The target was the HTH-type transcriptional repressor YvoA from Eubacteriales: MEWKLDDSRPIWPQLKEQLIIAIVAGRFQMGGSFPTVRELAEDAGVNRNTMQRALSELEHDGFVITNRTAGRTVTTDEGLVARMKEQIAMQNIEKFIREMEAIGYGADDIVKMIQERGVEKK

The starting binder was a nanobody, numbered here sequentially along its chain: EVQLVESGGGVVQPGGSLRLSCAASGFTFRFSNMAWYRQAAGIERELIASIDFLDRTDYVDSVKGRFTISRDNSENTMYLQMNSLRAEDTGLYYCARGDYFTGEYDYWGQGTLVTVSS

A model of the two together, with the target as the first chain:
Amino acid sequence: MEWKLDDSRPIWPQLKEQLIIAIVAGRFQMGGSFPTVRELAEDAGVNRNTMQRALSELEHDGFVITNRTAGRTVTTDEGLVARMKEQIAMQNIEKFIREMEAIGYGADDIVKMIQERGVEKK
Amino acid sequence: EVQLVESGGGVVQPGGSLRLSCAASGFTFRFSNMAWYRQAAGIERELIASIDFLDRTDYVDSVKGRFTISRDNSENTMYLQMNSLRAEDTGLYYCARGDYFTGEYDYWGQGTLVTVSS
């Protein structure tokens, strides 16, 4: 995975968020095998205890399932994944709008700027 | 601007019931995690009930079975139904709004006072 971690903030919520994004984006097959704590911690360059905390949160919320004999697998709950995808999208939209308003743009300006960027892209 | 306005507090006898409301505005209510906190005199606020954007609920042991958190997304309002009230439930009750990924509550209401006394 390509991680983007900011050491000035707690690491484990960032790990949780980026793993959930990877799941909802389909980088891990639904119902398929999920990497171990060790593999993920080594890949991210983080302490195993920190990664374990992030994974415990994913398991608690139903994004990964621990099997007694097969390790962890990715959820098959399509409703959960769809709801989380929508939540992530809306959070990003609200953050973007708030930041643009803070520097003086109104809603109409923001819409126009987005449309202009879409026209410029192939 | 985010606003959280609690109402429904008051004086009630032990064993009684109250229903608290939290009217919310200035954010997308249906995507927010919401909670009720309680503060007794001289004690830090404690989380007593939460409801996430998937409508999953959680409660501290001392209120399980007596308190029920709920939300109405069409009215942008969260509720706390409090039954079988005890003197130890006396305190200032706060509505809080939070972010799913950090687990932190970043906006708070002014609180509504609940007094349980005979």

All structures and outcomes below were predicted by computation, and none was verified by measurement.

The first mutant carried F53E in the binder's CDR2. The starting design could not be placed reliably on the target, so Phe53 had no assignable contacts. The predicted outcome was a less stable complex. The mutant had no dependable placement either, which left no structural explanation for the cost of trading an aromatic ring for a carboxylate.

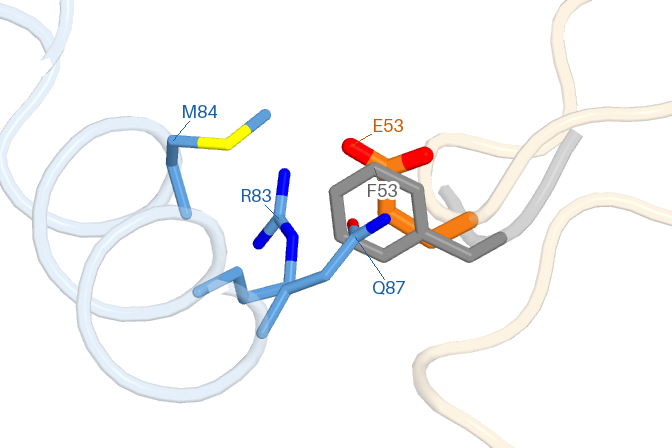
F53E, with the old side chain in gray, the new one in orange, and target residues Arg83, Met84 and Gln87 in blue. Dashes in these pictures mark polar contacts in a single prediction; a bond that most other predictions lack is treated as absent in the text.

F31T, also made on the starting design, replaced a CDR1 phenylalanine whose contacts were likewise unknown. Put simply, this binder was expected to stick more tightly. It now adopted a defined position, with Thr31 lying against the target's Glu86 and Gln87 and hydrogen-bonding to Gln87 through its backbone. The ring may have been too bulky to let the loop settle against this helix. F31T was carried forward.

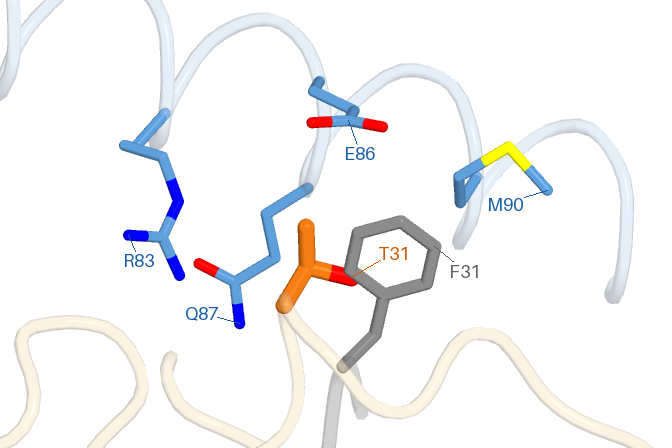
F31T beside target residues Arg83, Glu86, Gln87 and Met90.

T31L exchanged that threonine, next to the target's Glu86 and Gln87, for a larger, nonpolar residue. The mutant was predicted to bind about as strongly as the best design so far. Leu31 kept the threonine's contacts and reached the target's Met90, while the binder's Thr28 lost its contact with Met90. The gain and loss may have cancelled, and Thr31 stayed.

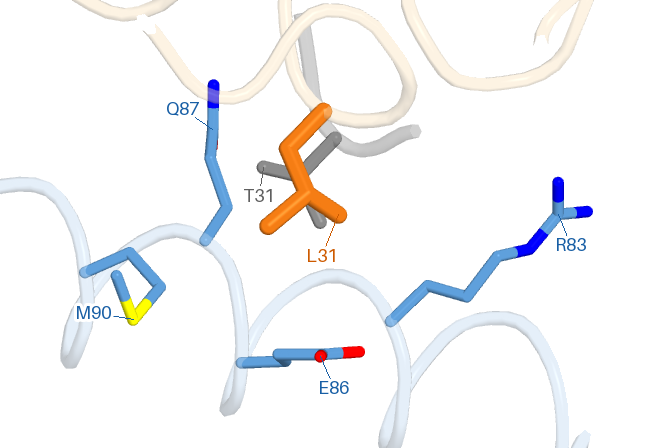
T31L beside target residues Arg83, Glu86, Gln87 and Met90.

R56H altered a CDR2 arginine that rested against the target's Asp61 and formed a salt bridge with it. After this mutation, computed affinity was roughly level with the best design so far. His56 only grazed Asp61, and the binder's Asp52 now lay close to that like-charged target residue. The salt bridge appeared dispensable, but with nothing gained, Arg56 was retained.

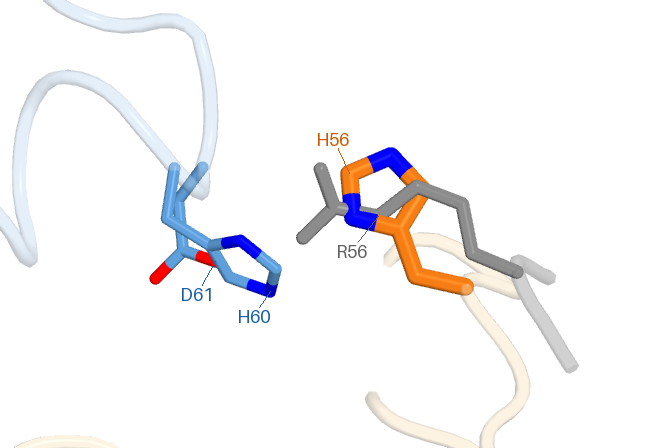
R56H with target residues His60 and Asp61.

D52T replaced that CDR2 aspartate, which had no lasting target contact in the best design so far. The mutation was predicted to strengthen binding. Thr52 made no consistent contact either, but other binder residues gained some: Arg30 packed against the target's Glu86, Leu54 met its Phe63, and Asp55 formed a salt bridge with its Arg83. Removing a charge near the target's Asp61 may have helped the loops seat. D52T joined F31T.

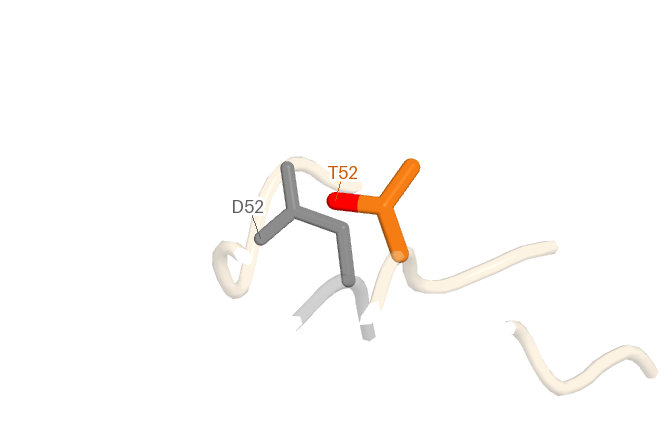
D52T, with no target residue close enough to be drawn.

R30D reversed the charge of a CDR1 arginine that lay against the target's Glu86 in a salt bridge. The modelled result was a destabilized complex. Asp30 made a backbone hydrogen bond to the target's Arg83 but brought a negative charge close to Glu86. The binder also lost Thr28's contact with the target's Met90 and Asp55's bridge to Arg83. Turning attraction into repulsion was the likely cause.

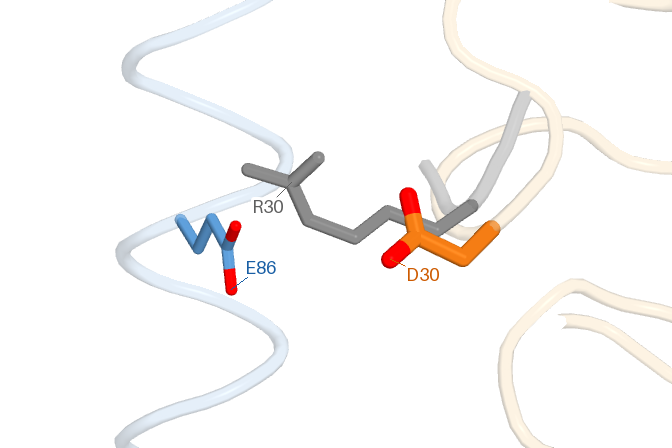
R30D next to the target's Glu86.

D55G removed the CDR2 side chain that formed a salt bridge with the target's Arg83. In short, the binder was predicted to hold on much as before. Gly55 had no regular partner, the binder's Arg30 stopped packing against the target's Glu86, and its Phe53 lost a backbone hydrogen bond to Arg83. The bridge may have been worth little, as is common when water competes for the charges. Asp55 stayed.

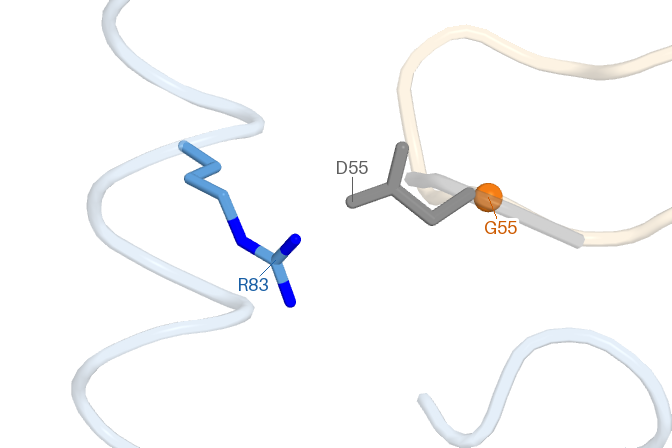
D55G next to the target's Arg83.

S32N enlarged a CDR1 serine that made no persistent contact with the target. This mutant was expected to bind more strongly. Asn32 did not engage the target either, and the binder's Arg30 lost its packing against the target's Glu86, so the contacts did not explain the improvement. An effect on loop shape was possible. S32N was kept alongside F31T and D52T.

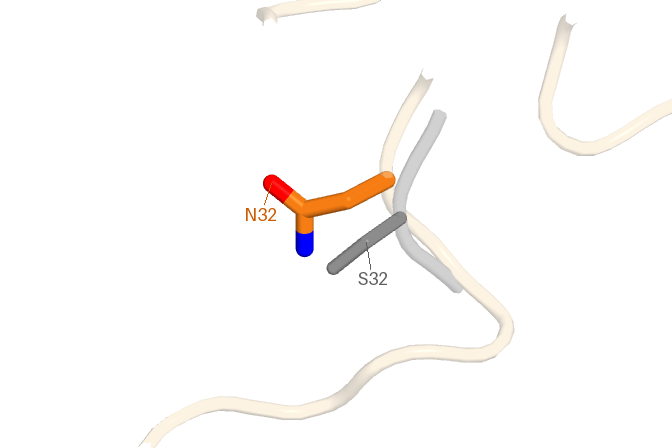
S32N, with no target residue near enough to show.

T52K put a long, positively charged side chain in place of Thr52, which had no stable target partner. The mutation brought a large loss in predicted affinity. Lys52 found no partner, and the binder's Leu54 lost the target's Asp61 and Phe63. The binder's Phe53 traded its backbone hydrogen bond to the target's Arg83 for contact with Phe63 and Leu80, while its Thr31 gained a backbone bond to the target's Gln87. Since threonine beat both aspartate and lysine, a small neutral residue here seemed best for positioning CDR2.

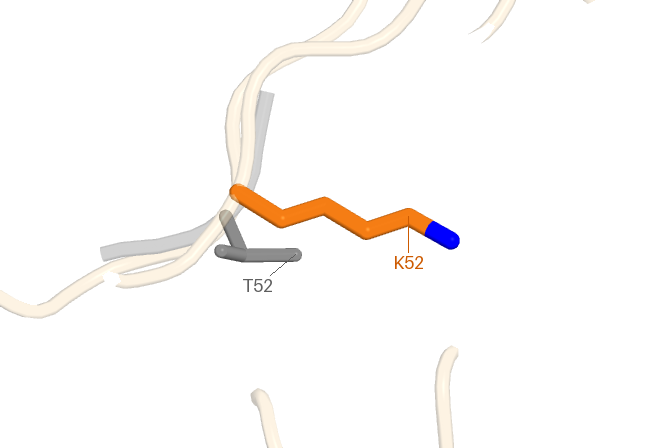
T52K, with no target residue within drawing range.

L54G stripped the side chain from a CDR2 leucine nestled among the target's Asp61, Phe63, Leu80 and Arg83. In the computation, it weakened binding greatly, and the binder no longer had a reliable position. Glycine presumably left the nonpolar surface of Phe63 and Leu80 uncovered and made the loop more flexible.

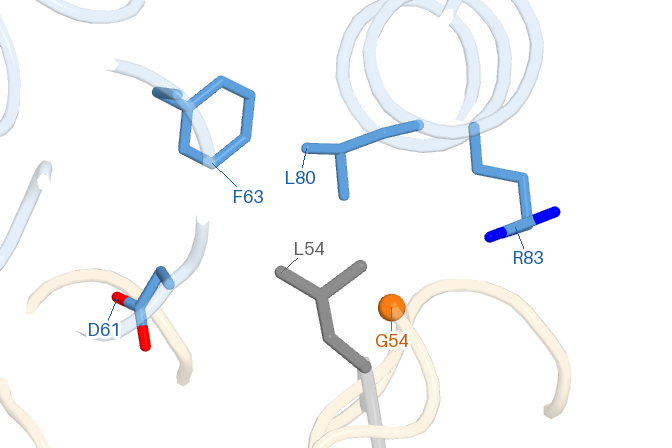
L54G among target residues Asp61, Phe63, Leu80 and Arg83.

Y100D changed a CDR3 tyrosine that lay against the target's Lys16, Ile20, Asp61 and Met84 and hydrogen-bonded to Asp61. The predicted outcome was a far less stable complex, and no dependable arrangement emerged. Tyrosine offered both a broad ring for nonpolar contact and a hydroxyl for the carboxylate. Aspartate could supply neither and may also have been repelled by Asp61.

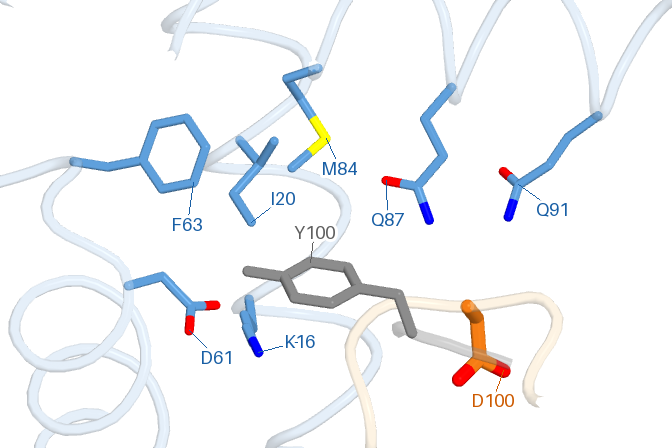
Y100D with target residues Lys16, Ile20, Asp61, Phe63, Met84, Gln87 and Gln91.

D55G was tried again, now on the design containing S32N, where Asp55 still paired with the target's Arg83. Put simply, the modelled binder stuck about as tightly as before. The bridge disappeared, as did a hydrogen bond from the binder's Arg56 to the backbone of the target's Asp61. In possible compensation, the binder's Thr28 gained a backbone hydrogen bond to the target's Glu94, and its Arg30 packed against the target's Glu86. The mutation was not adopted.

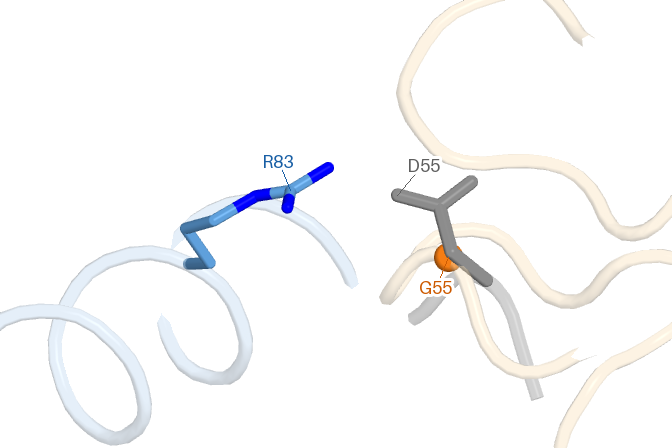
D55G shown with the target's Arg83.

D99T replaced a CDR3 aspartate that hydrogen-bonded to the target's Gln91. The mutant was predicted to bind less strongly. Thr99 only brushed Gln91, and the binder's Leu54 lost contact with the target's Asp61. A carboxylate probably reached and accepted a hydrogen bond from the glutamine amide better than threonine's hydroxyl could.

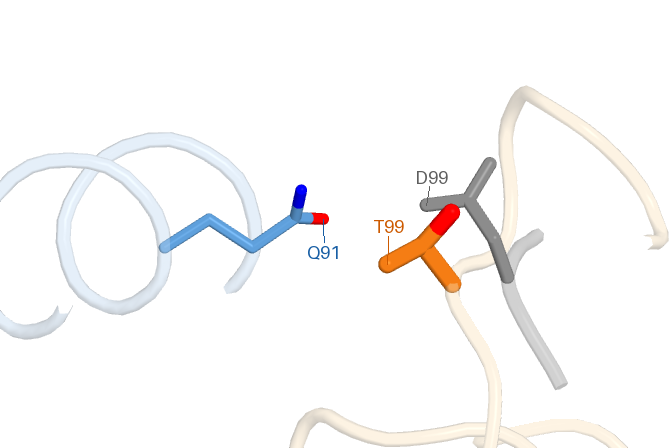
D99T next to the target's Gln91.

L54P introduced proline where leucine touched the target's Asp61, Phe63, Leu80 and Arg83. Afterwards, computed affinity fell below that of the best design so far. Pro54 packed only against Leu80 and made a backbone hydrogen bond to Arg83. The binder's Phe53 lost its own bond to Arg83 and met Phe63 and Leu80, while its Arg56 lost the bond to Asp61's backbone. The neighboring ring may have partly covered for the missing leucine.

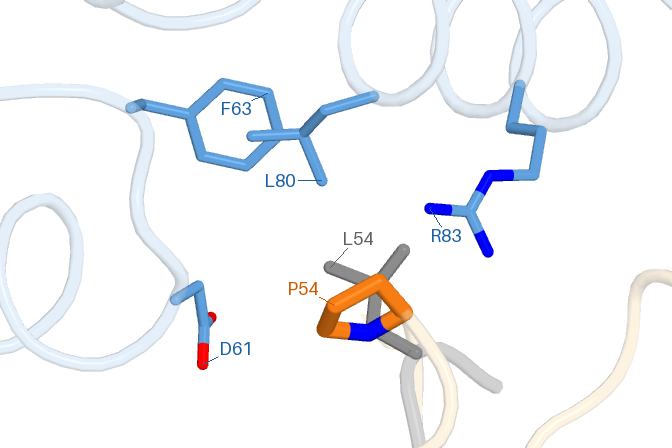
L54P among target residues Asp61, Phe63, Leu80 and Arg83.

L54I swapped the same leucine, in the same target patch, for its isomer. This was predicted to weaken binding. Ile54 still touched the target's Asp61 and Leu80 but missed Phe63 and Arg83. With size and hydrophobicity nearly unchanged, shape was the likely reason, since isoleucine branches closer to the backbone.

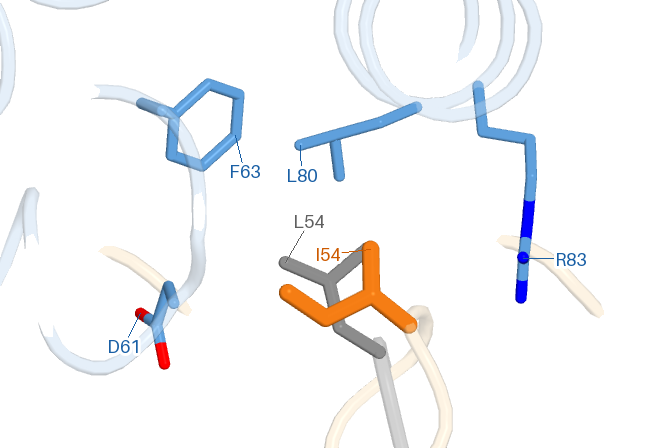
L54I among target residues Asp61, Phe63, Leu80 and Arg83.

L54E placed a carboxylate where leucine met the target's Asp61, Phe63, Leu80 and Arg83. The computed result was a severely destabilized complex, with no trustworthy placement of the binder. Any attraction to Arg83 was probably outweighed by the cost of holding a negative charge against nonpolar residues and near Asp61.

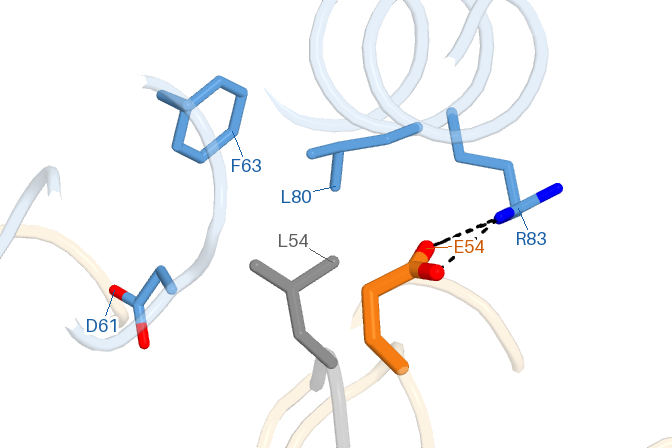
L54E among target residues Asp61, Phe63, Leu80 and Arg83.

F101R replaced a CDR3 phenylalanine that rested on the target's Glu17, Ile20, Met84 and Ile88. In plain terms, the binder was expected to stick far less tightly. It could not be positioned with confidence. Although Glu17 offered a possible charge partner, the rest of this patch was hydrophobic and probably could not accommodate arginine's charged tip.

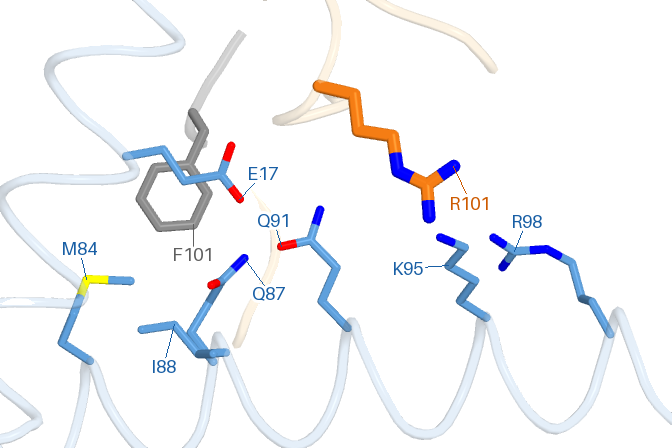
F101R laid onto the earlier design's pose, with target residues Glu17, Met84, Gln87, Ile88, Gln91, Lys95 and Arg98.

L54Y substituted an aromatic ring for the leucine that contacted the target's Asp61, Phe63, Leu80 and Arg83. The mutant was predicted to bind much less strongly. Tyr54 hydrogen-bonded to Asp61 and touched it and Leu80, but lost Phe63 and Arg83. The binder's Arg56 also lost its salt bridge and hydrogen bond to Asp61. Tyrosine seemed too large for the site, and its new bond apparently did not repay the disruption.

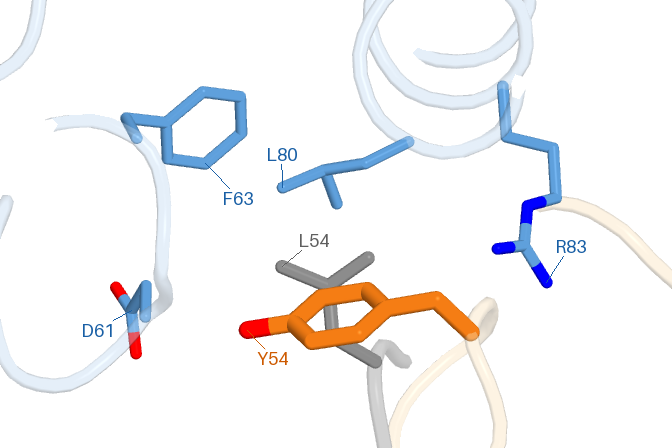
L54Y among target residues Asp61, Phe63, Leu80 and Arg83.

N33D added a negative charge at a CDR1 asparagine with no sustained target contact. After the mutation, the binder showed a gain in predicted affinity over the best design so far. Asp33 also had no regular partner. The binder's Arg30 regained its packing against the target's Glu86, while its Arg56 kept the salt bridge to the target's Asp61 but lost the packing and hydrogen bond there. These shifts did not clearly explain the gain. N33D was kept.

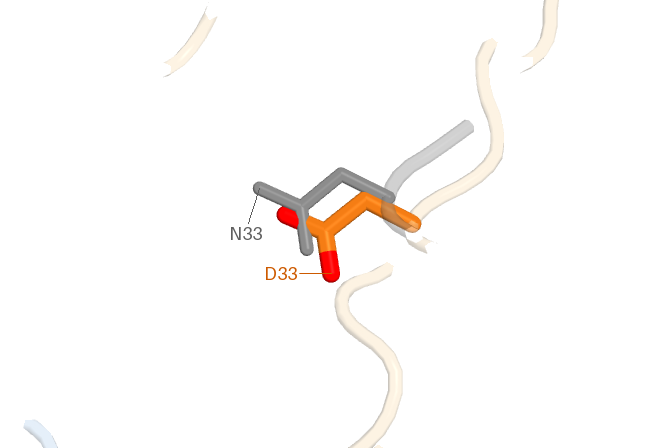
N33D, with no target residue close enough to appear.

The best design overall combined F31T, S32N, N33D and D52T. It was predicted to bind far better than the start, with moderate confidence in the modelled interface. Its sequence was: EVQLVESGGGVVQPGGSLRLSCAASGFTFRTNDMAWYRQAAGIERELIASITFLDRTDYVDSVKGRFTISRDNSENTMYLQMNSLRAEDTGLYYCARGDYFTGEYDYWGQGTLVTVSS

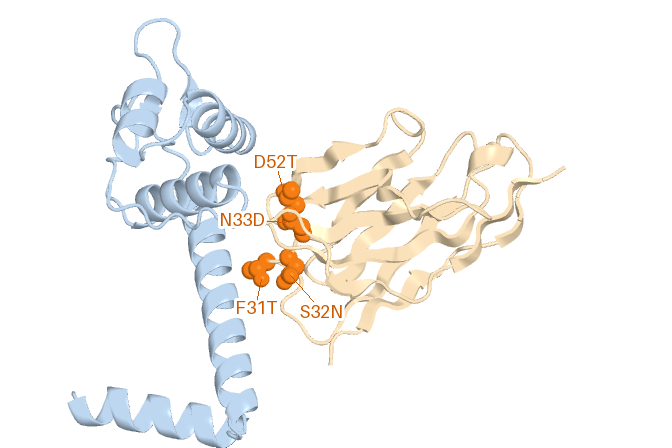
The final complex, with the target in pale blue, the binder in pale orange, and side chains that differ from the start as orange spheres.

The predictions favored a binder that covered the target's nonpolar surface with closely fitting side chains. The binder's Leu54 sat on the target's Phe63, Leu80 and Arg83, and every replacement tried fared worse, even isoleucine. Its aromatic Tyr100 and Phe101 covered the target's Ile20 and Met84, with the tyrosine also bonding to Asp61 and the phenylalanine reaching Ile88. The binder's Phe53 lay along the target's Arg83, Met84 and Gln87. Each charge introduced at these binder positions was unfavorable.

Around that core, the predictions favored a positive residue at binder position 30 facing the target's Glu86, aspartate at 99 for the target's Gln91, and threonine or leucine at 31. The salt bridges from the binder's Asp55 and Arg56 could each be given up at little predicted cost. Its Asn32, Asp33 and Thr52 helped without consistently touching the target, so positions behind the interface also mattered. The changes to avoid were charge in the hydrophobic core, a different shape at binder position 54, an acid at 30, phenylalanine at 31, and a charge of either sign at 52.